A binder for the Rap1a immunity protein domain-containing protein from Kiloniella faced a surface of mixed chemistry. The site combined helices bearing glycine, alanine, isoleucine and methionine with charged side chains, polar loops and a short strand. Covering such a surface means shielding its greasy parts from water without stranding polar groups that need a partner.

The target sequence was: MIKKFVIIVTFMLLGTSYSSAFPTQGDLIYDTCKSGKQVAERVYLKDELLTMPGNFLAAKKGIYCAGYIMAAEDDLREKGIICLPPHSSKASINAVIDYFEKHPELQKENARVAVDAAIKAKFPCP

The starting design, an 85-residue minibinder, was: MKVLTLREFYEDLKKKIDDKEEIELALDPLVVAVFFDLDNDDDKPKDIIIKVKLKNGKEYTYKVRVKNGRSAFLELLSIMPEEES

Predicted structure:
Amino acid sequence: MIKKFVIIVTFMLLGTSYSSAFPTQGDLIYDTCKSGKQVAERVYLKDELLTMPGNFLAAKKGIYCAGYIMAAEDDLREKGIICLPPHSSKASINAVIDYFEKHPELQKENARVAVDAAIKAKFPCP
Amino acid sequence: MKVLTLREFYEDLKKKIDDKEEIELALDPLVVAVFFDLDNDDDKPKDIIIKVKLKNGKEYTYKVRVKNGRSAFLELLSIMPEEES
């Protein structure tokens, strides 16, 4: 009797321990997305001309932002919560940045709070 | 001008740049720019012009076909070379 309860409790404790990792903070995503937007503004795409600029340390931050947002979108899309058009990356980035600016208190929360809210507002399903 | 894939563009760029660090430093802003600023309104692949100015002052112009910002971003990240041991 006691041995059965110990086994069950051990498995439950292991599961909860692995799921309690610190979340990525909102300010980190806001900062990295702004950094990436600033890099993109220095690279000339809009006239079908792209000049490869020199070293931009901020580009690493932009790559992180892009990865985070794509992961959130993949999760939300798989759950049926959003409906992404094929060409949404620019709109997603701008929606996330704008949402953090309208709700600056979310910069101190789990980054998914603001990211999910921004993407859901931008890409609702019909 | 011949329309390249992103992989063909990258392979040709590697022929012109011996310095692995120069390639990475040049590509990181491009990777960001395609995700943050490349957007198609009509679901069709788009031909973009890439003008590369190397440290030695030489300039090259490429015409590259991309599908969209997300796929171009992922493709660029996937084609970056592993470091030689």

Every structure here was computed, and every verdict on binding came from a prediction, not a measurement.

At the start, the binder's second helix laid Val31, Val32, Phe35 and Phe36 against the target's helices, flanked by salt bridges from binder Asp28 and Asp37 to target Lys60 and Lys90. The following loop reached target His87, and the third helix covered target Met70. Each variant was made from, and compared with, the best design so far, called the working design.

The Asp39→Phe variant ranked lower than the starting design. In the loop after the binder's second helix, the aspartate had rested against target Lys90. With phenylalanine, the binder could not be placed reliably, so there were no new contacts to inspect. Exchanging a small acid for a bulky ring beside a lysine was plausibly a poor match in both charge and shape.

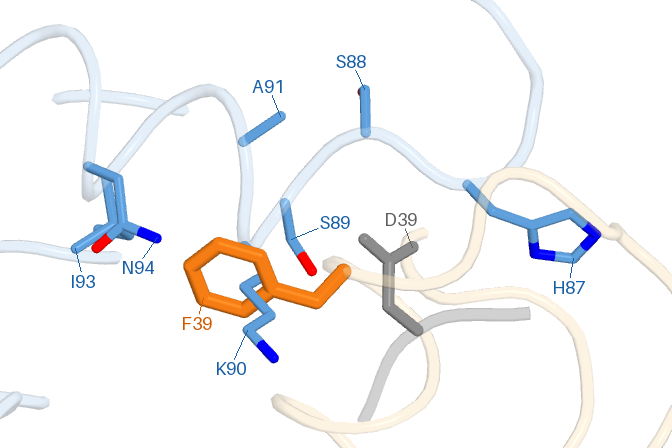
Asp39→Phe laid onto the earlier pose near target His87, Ser89 and Lys90, with the old side chain gray, the new one orange and target residues blue. Dashes in these pictures mark polar contacts in a single prediction; a bond that most other predictions lack is treated as absent in the text.

Asn56→Asp, in another binder loop, was favored by the calculation and became the working design. Neither side chain made a lasting contact with the target. Elsewhere, binder Leu25 and Ala26 settled against target Pro53, and Ala26 gained a backbone hydrogen bond to target Thr51. The added negative charge may have acted indirectly, but the contacts did not reveal how.

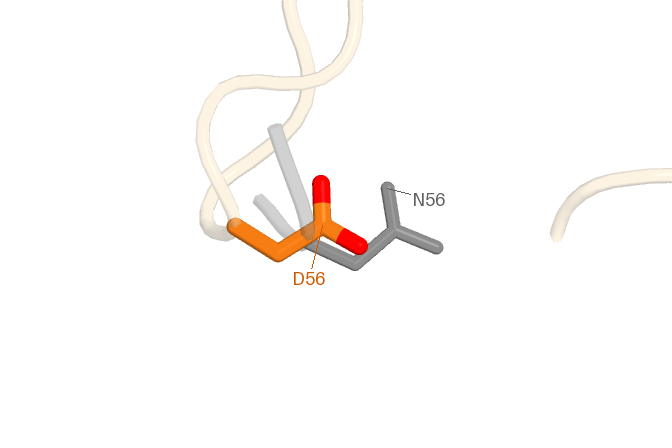
Asn56→Asp, with no target residue close enough to be drawn.

With Leu30→Thr, predicted affinity was far lower. This leucine on the second helix had leaned on Leu49 in the target's strand, and the variant had no dependable binding geometry. Threonine is shorter, more polar and less comfortable in a helix, so it may have weakened both the hydrophobic contact and the helix presenting it.

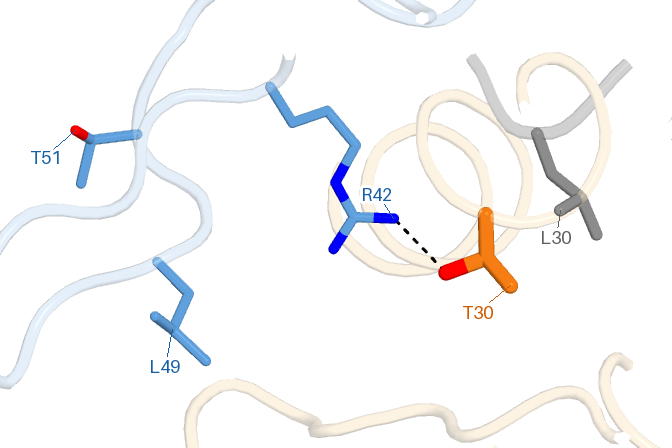
Leu30→Thr beside target Arg42, Leu49 and Thr51.

Next door, Pro29→Asp was predicted to destabilize the complex greatly. The binder's proline had touched the aromatic ring of target Phe56, whereas the aspartate version could not be positioned with confidence. Proline offers a compact nonpolar surface that pairs well with aromatic rings. A carboxylate prefers water and was probably a poor substitute.

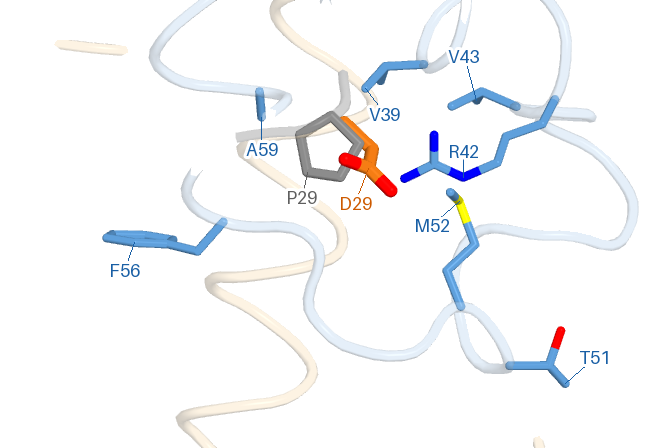
Pro29→Asp among target Val39, Arg42, Met52 and Phe56.

The calculation strongly disfavored Phe36→Ser. From the second helix, the phenylalanine had reached target Gly36, Lys37, Ala40, Gly62, Cys65 and Ile93. Glycines and alanines leave hollows on a helical surface that a large side chain can fill. Serine could cover little of that space, which likely explained why no convincing complex emerged.

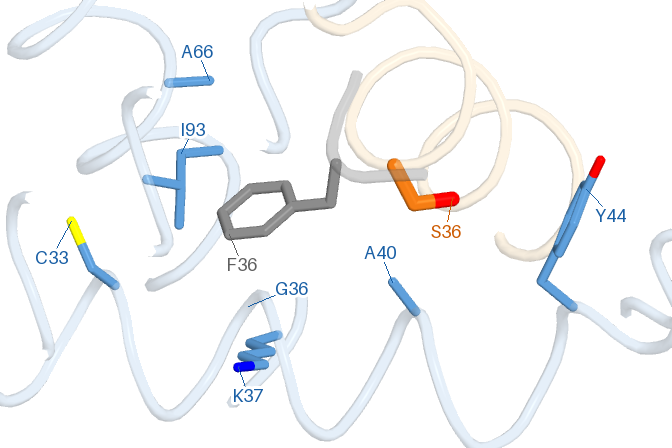
Phe36→Ser laid onto the earlier pose, with target Gly36, Lys37, Ala40 and Ile93.

Glu22→Tyr ranked far below the working design. The glutamate, earlier in the second helix, had lain against target Pro53 without forming a salt bridge to the target. Tyrosine often stacks well on proline, yet this variant's placement was uncertain. The single old contact did not explain so large a drop.

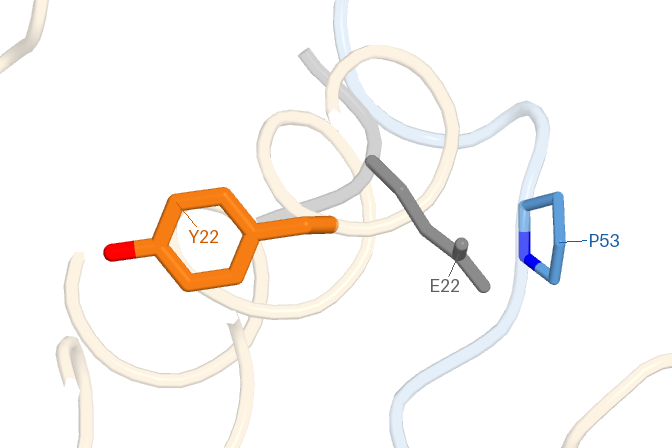
Glu22→Tyr next to target Pro53.

One helical turn along, Leu25→Lys gave a much lower predicted affinity. The binder's leucine had also rested on target Pro53, and the lysine variant yielded no trustworthy arrangement of the two chains. Lysine has a long hydrocarbon stem, but its flexibility and charged tip may have suited this nonpolar contact poorly.

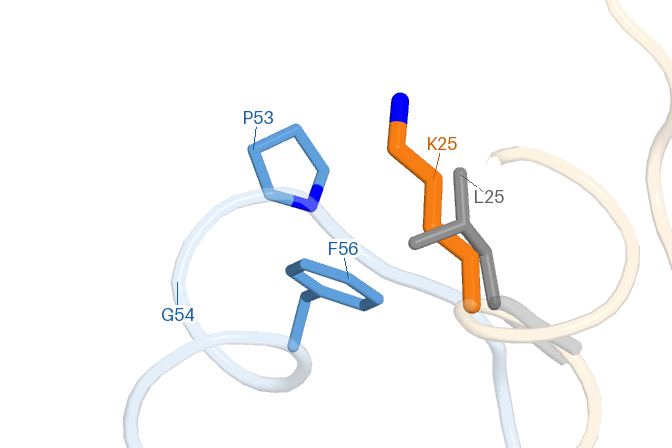
Leu25→Lys near target Pro53, Gly54 and Phe56.

Phe36→Leu was heavily disfavored by the calculation. The binder's ring had occupied the patch around target Gly36, Gly62 and Ile93, and with leucine the binding mode was unresolved, as it had been with serine. Because leucine is itself hydrophobic, greasiness alone seemed insufficient. The position appeared to need the reach and flat shape of the aromatic ring.

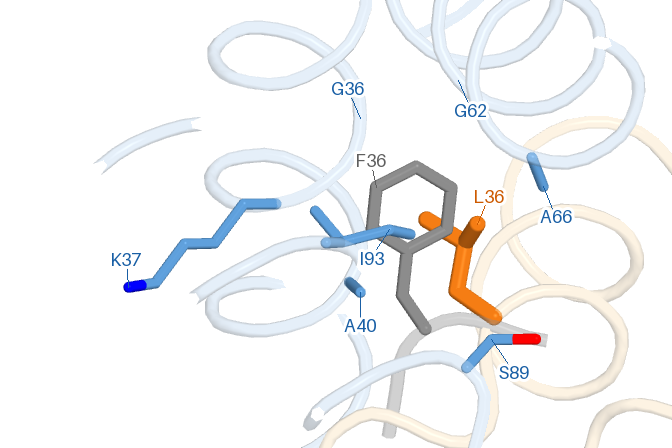
Phe36→Leu facing target Gly36, Ala40, Gly62 and Ile93.

Val31→Met was predicted to stabilize the complex greatly, and it joined Asn56→Asp in the working design. Both side chains reached from the second helix to target Ile63. Binder Asp28 regained its own contact with Ile63, and binder Phe35 recovered its backbone hydrogen bond to target Ser89. Meanwhile, binder Leu25 and Ala26 let go of target Pro53, and Ala26 lost its bond to target Thr51. Methionine is longer, more adaptable and more helix-friendly than valine, so it may have seated the helix better, although this exchange of contacts did not by itself account for the size of the gain.

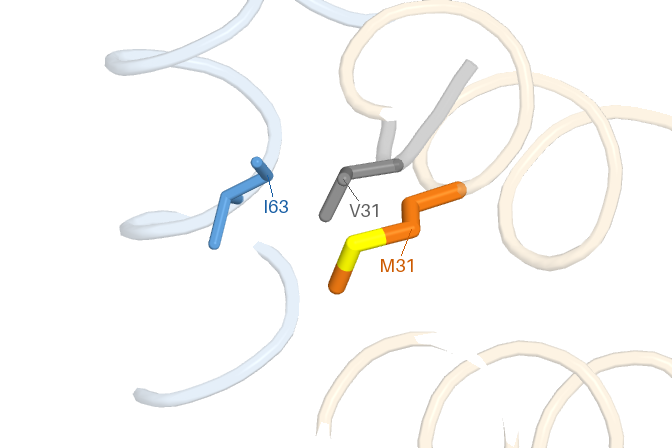
Val31→Met against target Ile63.

Predicted affinity was higher with Asp28→Glu, which was also carried forward. Like the aspartate, the glutamate formed a salt bridge with target Lys60 and touched target Ile63. Farther back on the same helix, binder Glu22 and Leu25 returned to target Pro53, and binder Ala26 restored its hydrogen bond to target Thr51. One extra methylene may have provided enough slack to hold the charge pair while those contacts formed.

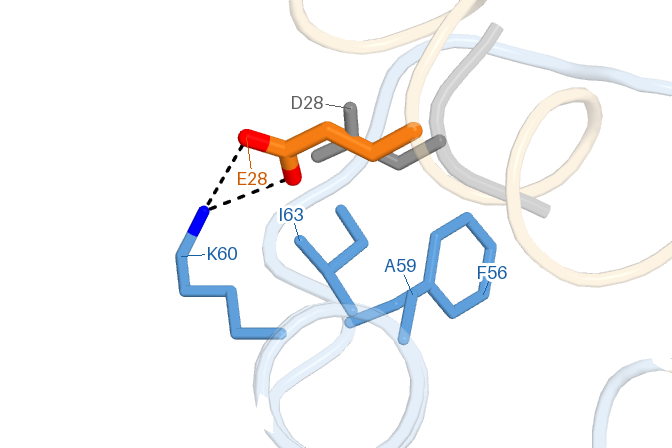
Asp28→Glu with target Phe56, Ala59, Lys60 and Ile63.

At the same position, Glu28→Asn ranked lower, so the glutamate stayed. Asparagine still touched target Ile63 but could not form the salt bridge to Lys60. Hydrogen bonds from binder Asp39 to target Ser89 and from binder Asn68 to target Pro86 also disappeared. Since both acids had paired with the lysine, the likeliest reading was that this position benefited from negative charge as well as length.

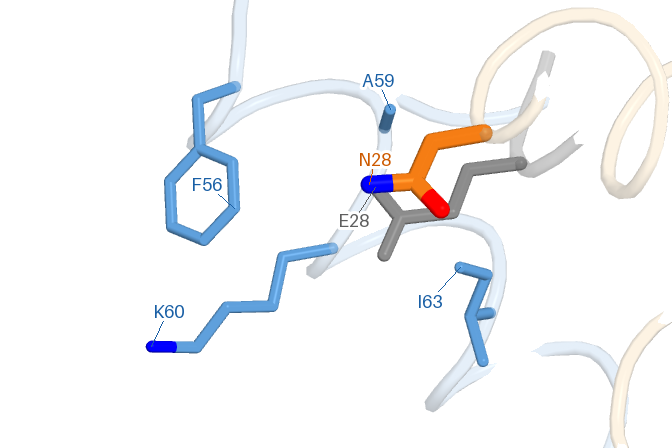
Glu28→Asn with target Phe56, Ala59, Lys60 and Ile63.

Val32→Leu lowered predicted affinity sharply. The valine on the second helix had nestled against target Gly36, Val39, Ala59 and Gly62, while the leucine variant found no reliable fit. Such small target residues let a helix approach closely. Even one added carbon, with the branch moved outward, may have been enough to hold the surfaces apart.

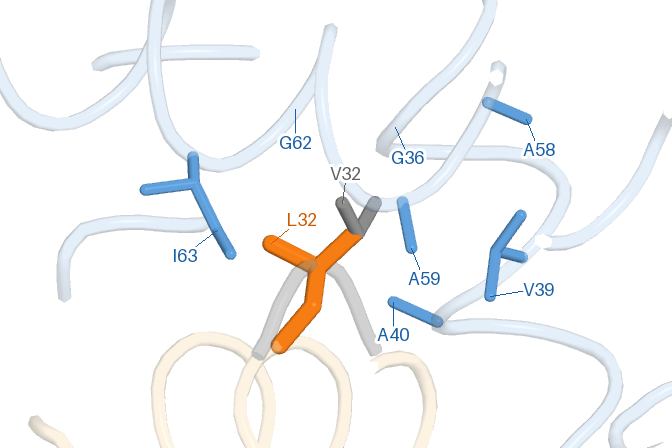
Val32→Leu among target Gly36, Val39, Ala59 and Gly62.

The calculation disfavored Leu25→Tyr. Where the binder's leucine had met target Pro53, the tyrosine met target Phe56 instead. Binder Ala26 lost its backbone hydrogen bond to target Thr51, and binder Asn68 no longer nestled against target Pro86. The new aromatic pairing apparently did not repay those losses. Together with the lysine result, this suggested a preference for a medium-sized nonpolar side chain.

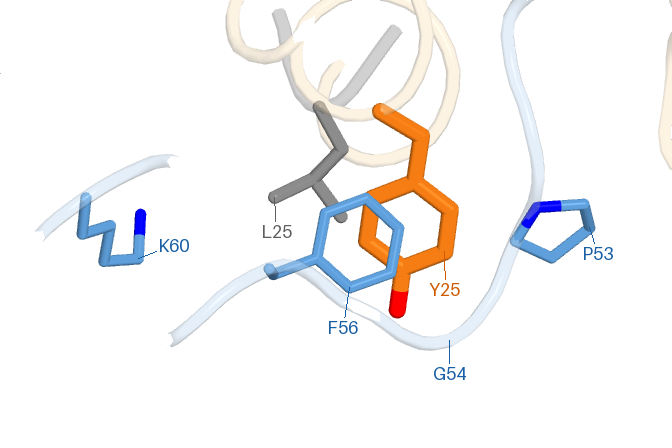
Leu25→Tyr near target Pro53, Gly54, Phe56 and Lys60.

Asp39→Thr was predicted to be strongly destabilizing. In the working design, this loop aspartate now lay against target His87 and hydrogen-bonded to both the backbone and the side chain of target Ser89. Threonine left the binder's position in doubt. Its single hydroxyl probably could not stand in for a charged group with two accepting oxygens.

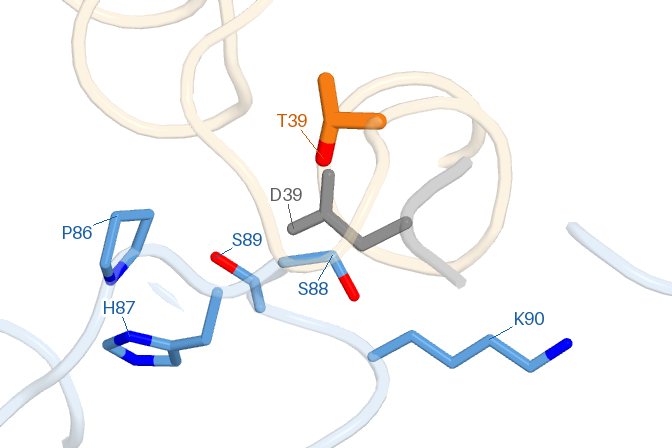
Asp39→Thr beside target His87, Ser88, Ser89 and Lys90.

Phe36→Ser came up again, now alongside Met31 and Glu28, and ranked far lower than the working design. The binder's ring had been touching target Cys33, Gly36, Lys37, Gly62, Cys65 and Ile93, and serine once more gave no credible complex. The gains elsewhere on the helix evidently could not make up for leaving this patch uncovered.

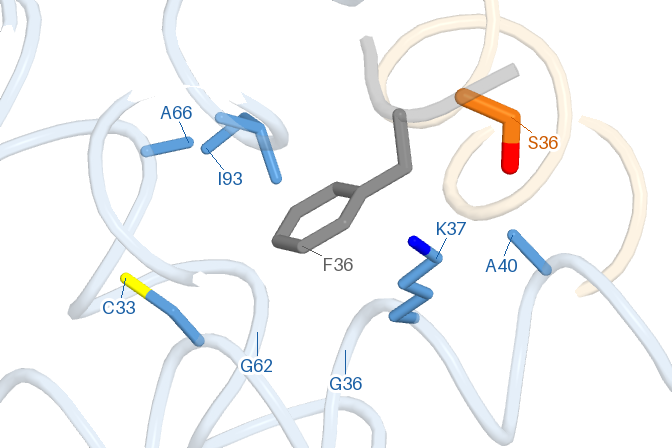
Phe36→Ser laid onto the earlier pose, with target Cys33, Gly36, Gly62 and Ile93.

For Asp39→Asn, predicted affinity was much lower. The binder's contacts with target His87 and Ser89 gave way to an arrangement too uncertain to interpret. Asparagine nearly matches aspartate in shape, but it removes the charge and turns one hydrogen-bond acceptor into a donor. With phenylalanine and threonine also disfavored, the carboxylate itself seemed to matter, perhaps helped by the nearby positive charge of target Lys90.

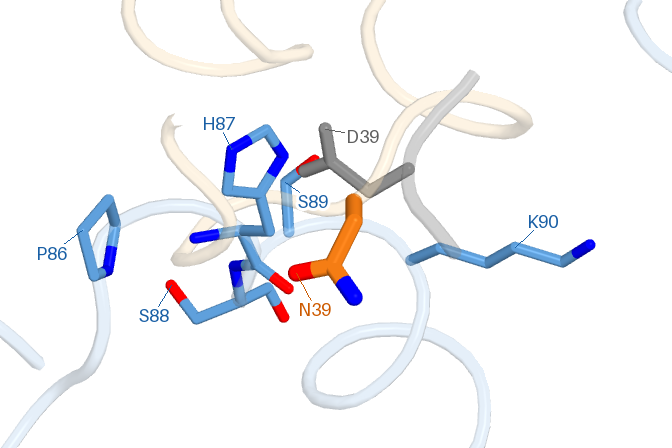
Asp39→Asn laid onto the earlier pose near target His87, Ser89 and Lys90.

Leu74→Asn left predicted affinity essentially unchanged and was not adopted. On the binder's third helix, leucine had pressed against target Met70, which asparagine only grazed. Binder Ile48 picked up a contact with target Leu49. Either the original leucine contributed little, or the new contact offset its loss.

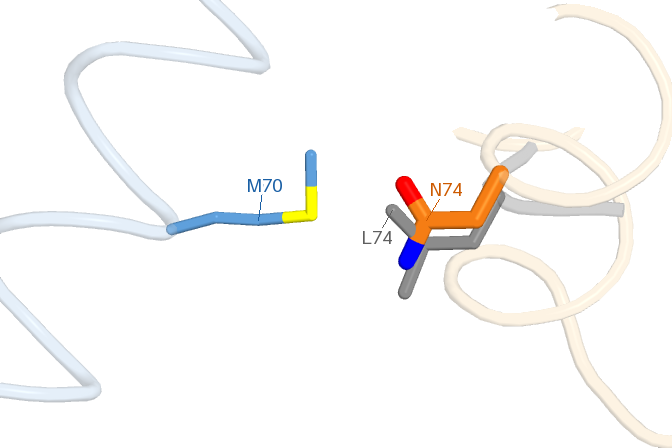
Leu74→Asn next to target Met70.

The Ile49→Val variant, altered in the binder's first strand, ranked lower. Isoleucine had touched target Glu48 and shared a backbone-to-backbone hydrogen bond with target Leu49, and valine kept only the former contact. Binder Glu22 also left target Pro53, while binder Asp39 lost its contact with target His87 and its bond to the Ser89 backbone. New contacts from binder Asn40 and Asp43 to His87 appeared not to compensate. Valine has the same backbone groups as isoleucine, so the smaller side chain presumably changed how the strand sat.

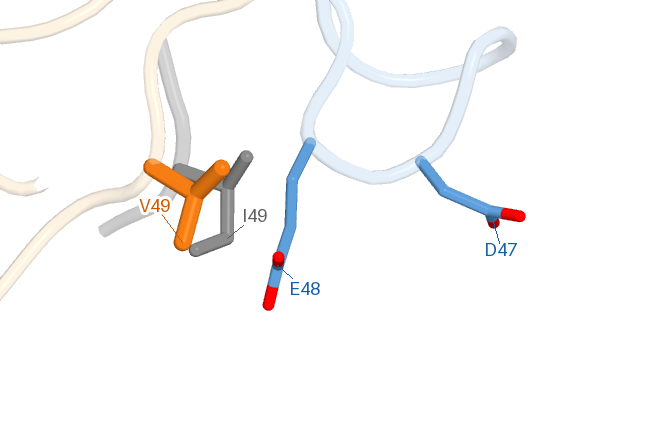
Ile49→Val beside target Asp47 and Glu48.

Asp43→Tyr was strongly disfavored by the calculation. This binder loop residue had lain against target His87 and made a backbone hydrogen bond to it, but tyrosine kept no consistent hold on the target. Binder Glu28 lost its salt bridge to target Lys60 and touched target Phe56, while binder Phe36 lost contact with target Cys33 and Cys65. The bulky ring may have displaced the loop and shifted the neighboring helix with it.

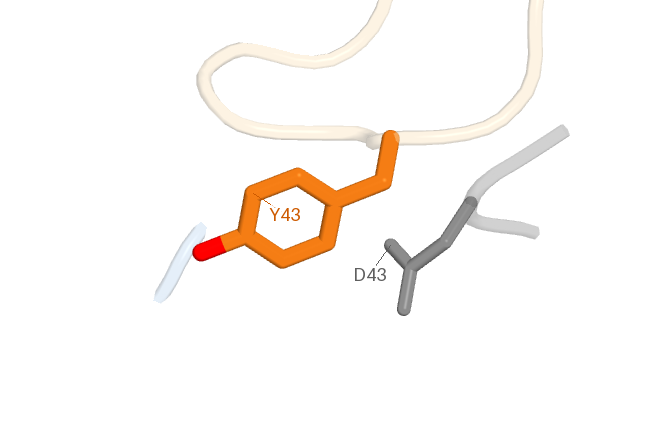
Asp43→Tyr with the old binder laid onto the new pose and no target residue close enough to be drawn.

The best design overall carried Asp28→Glu + Val31→Met + Asn56→Asp. It ranked far higher than the start, and its interface was predicted with confidence.

Its sequence was: MKVLTLREFYEDLKKKIDDKEEIELALEPLMVAVFFDLDNDDDKPKDIIIKVKLKDGKEYTYKVRVKNGRSAFLELLSIMPEEES

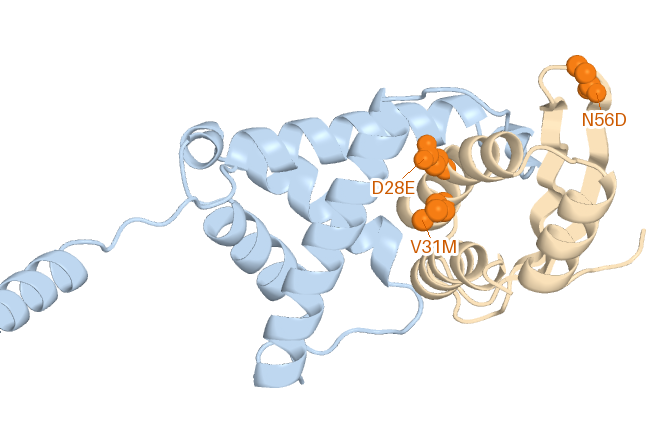
The whole final complex, with the target pale blue, the binder pale orange and the side chains of Asp28→Glu + Val31→Met + Asn56→Asp as orange spheres.

Against this target, the predictions favored a helix with a carefully sized nonpolar face. On the binder, that meant an aromatic Phe36 and a compact Val32 over target Gly36 and Gly62, with a flexible Met31 on target Ile63. Binder Leu25, Pro29 and Leu30 extended that face to target Pro53, Phe56 and Leu49, respectively. Binder Phe35 and Phe73 covered target Ala66 and Met70, though neither was varied.

Around this core, the predictions favored acids on the binder: a long Glu28 for target Lys60, Asp39 for target Ser89 and Asp43 beside target His87. Binder Glu22 and Asp56 were also preferred, for less obvious reasons. Binder Ile49, Lys51 and Lys53 paired their backbone with the target's strand at Leu49 and Thr51, and isoleucine did better than valine at the first of those binder positions.

The changes to avoid, according to the calculation, were shrinking binder Phe36, enlarging Val32, neutralizing the interface acids, and putting polar side chains at binder positions 25, 29 or 30. Binder Leu74 tolerated a polar replacement, but elsewhere even swaps as mild as valine to leucine or aspartate to asparagine carried a large predicted cost.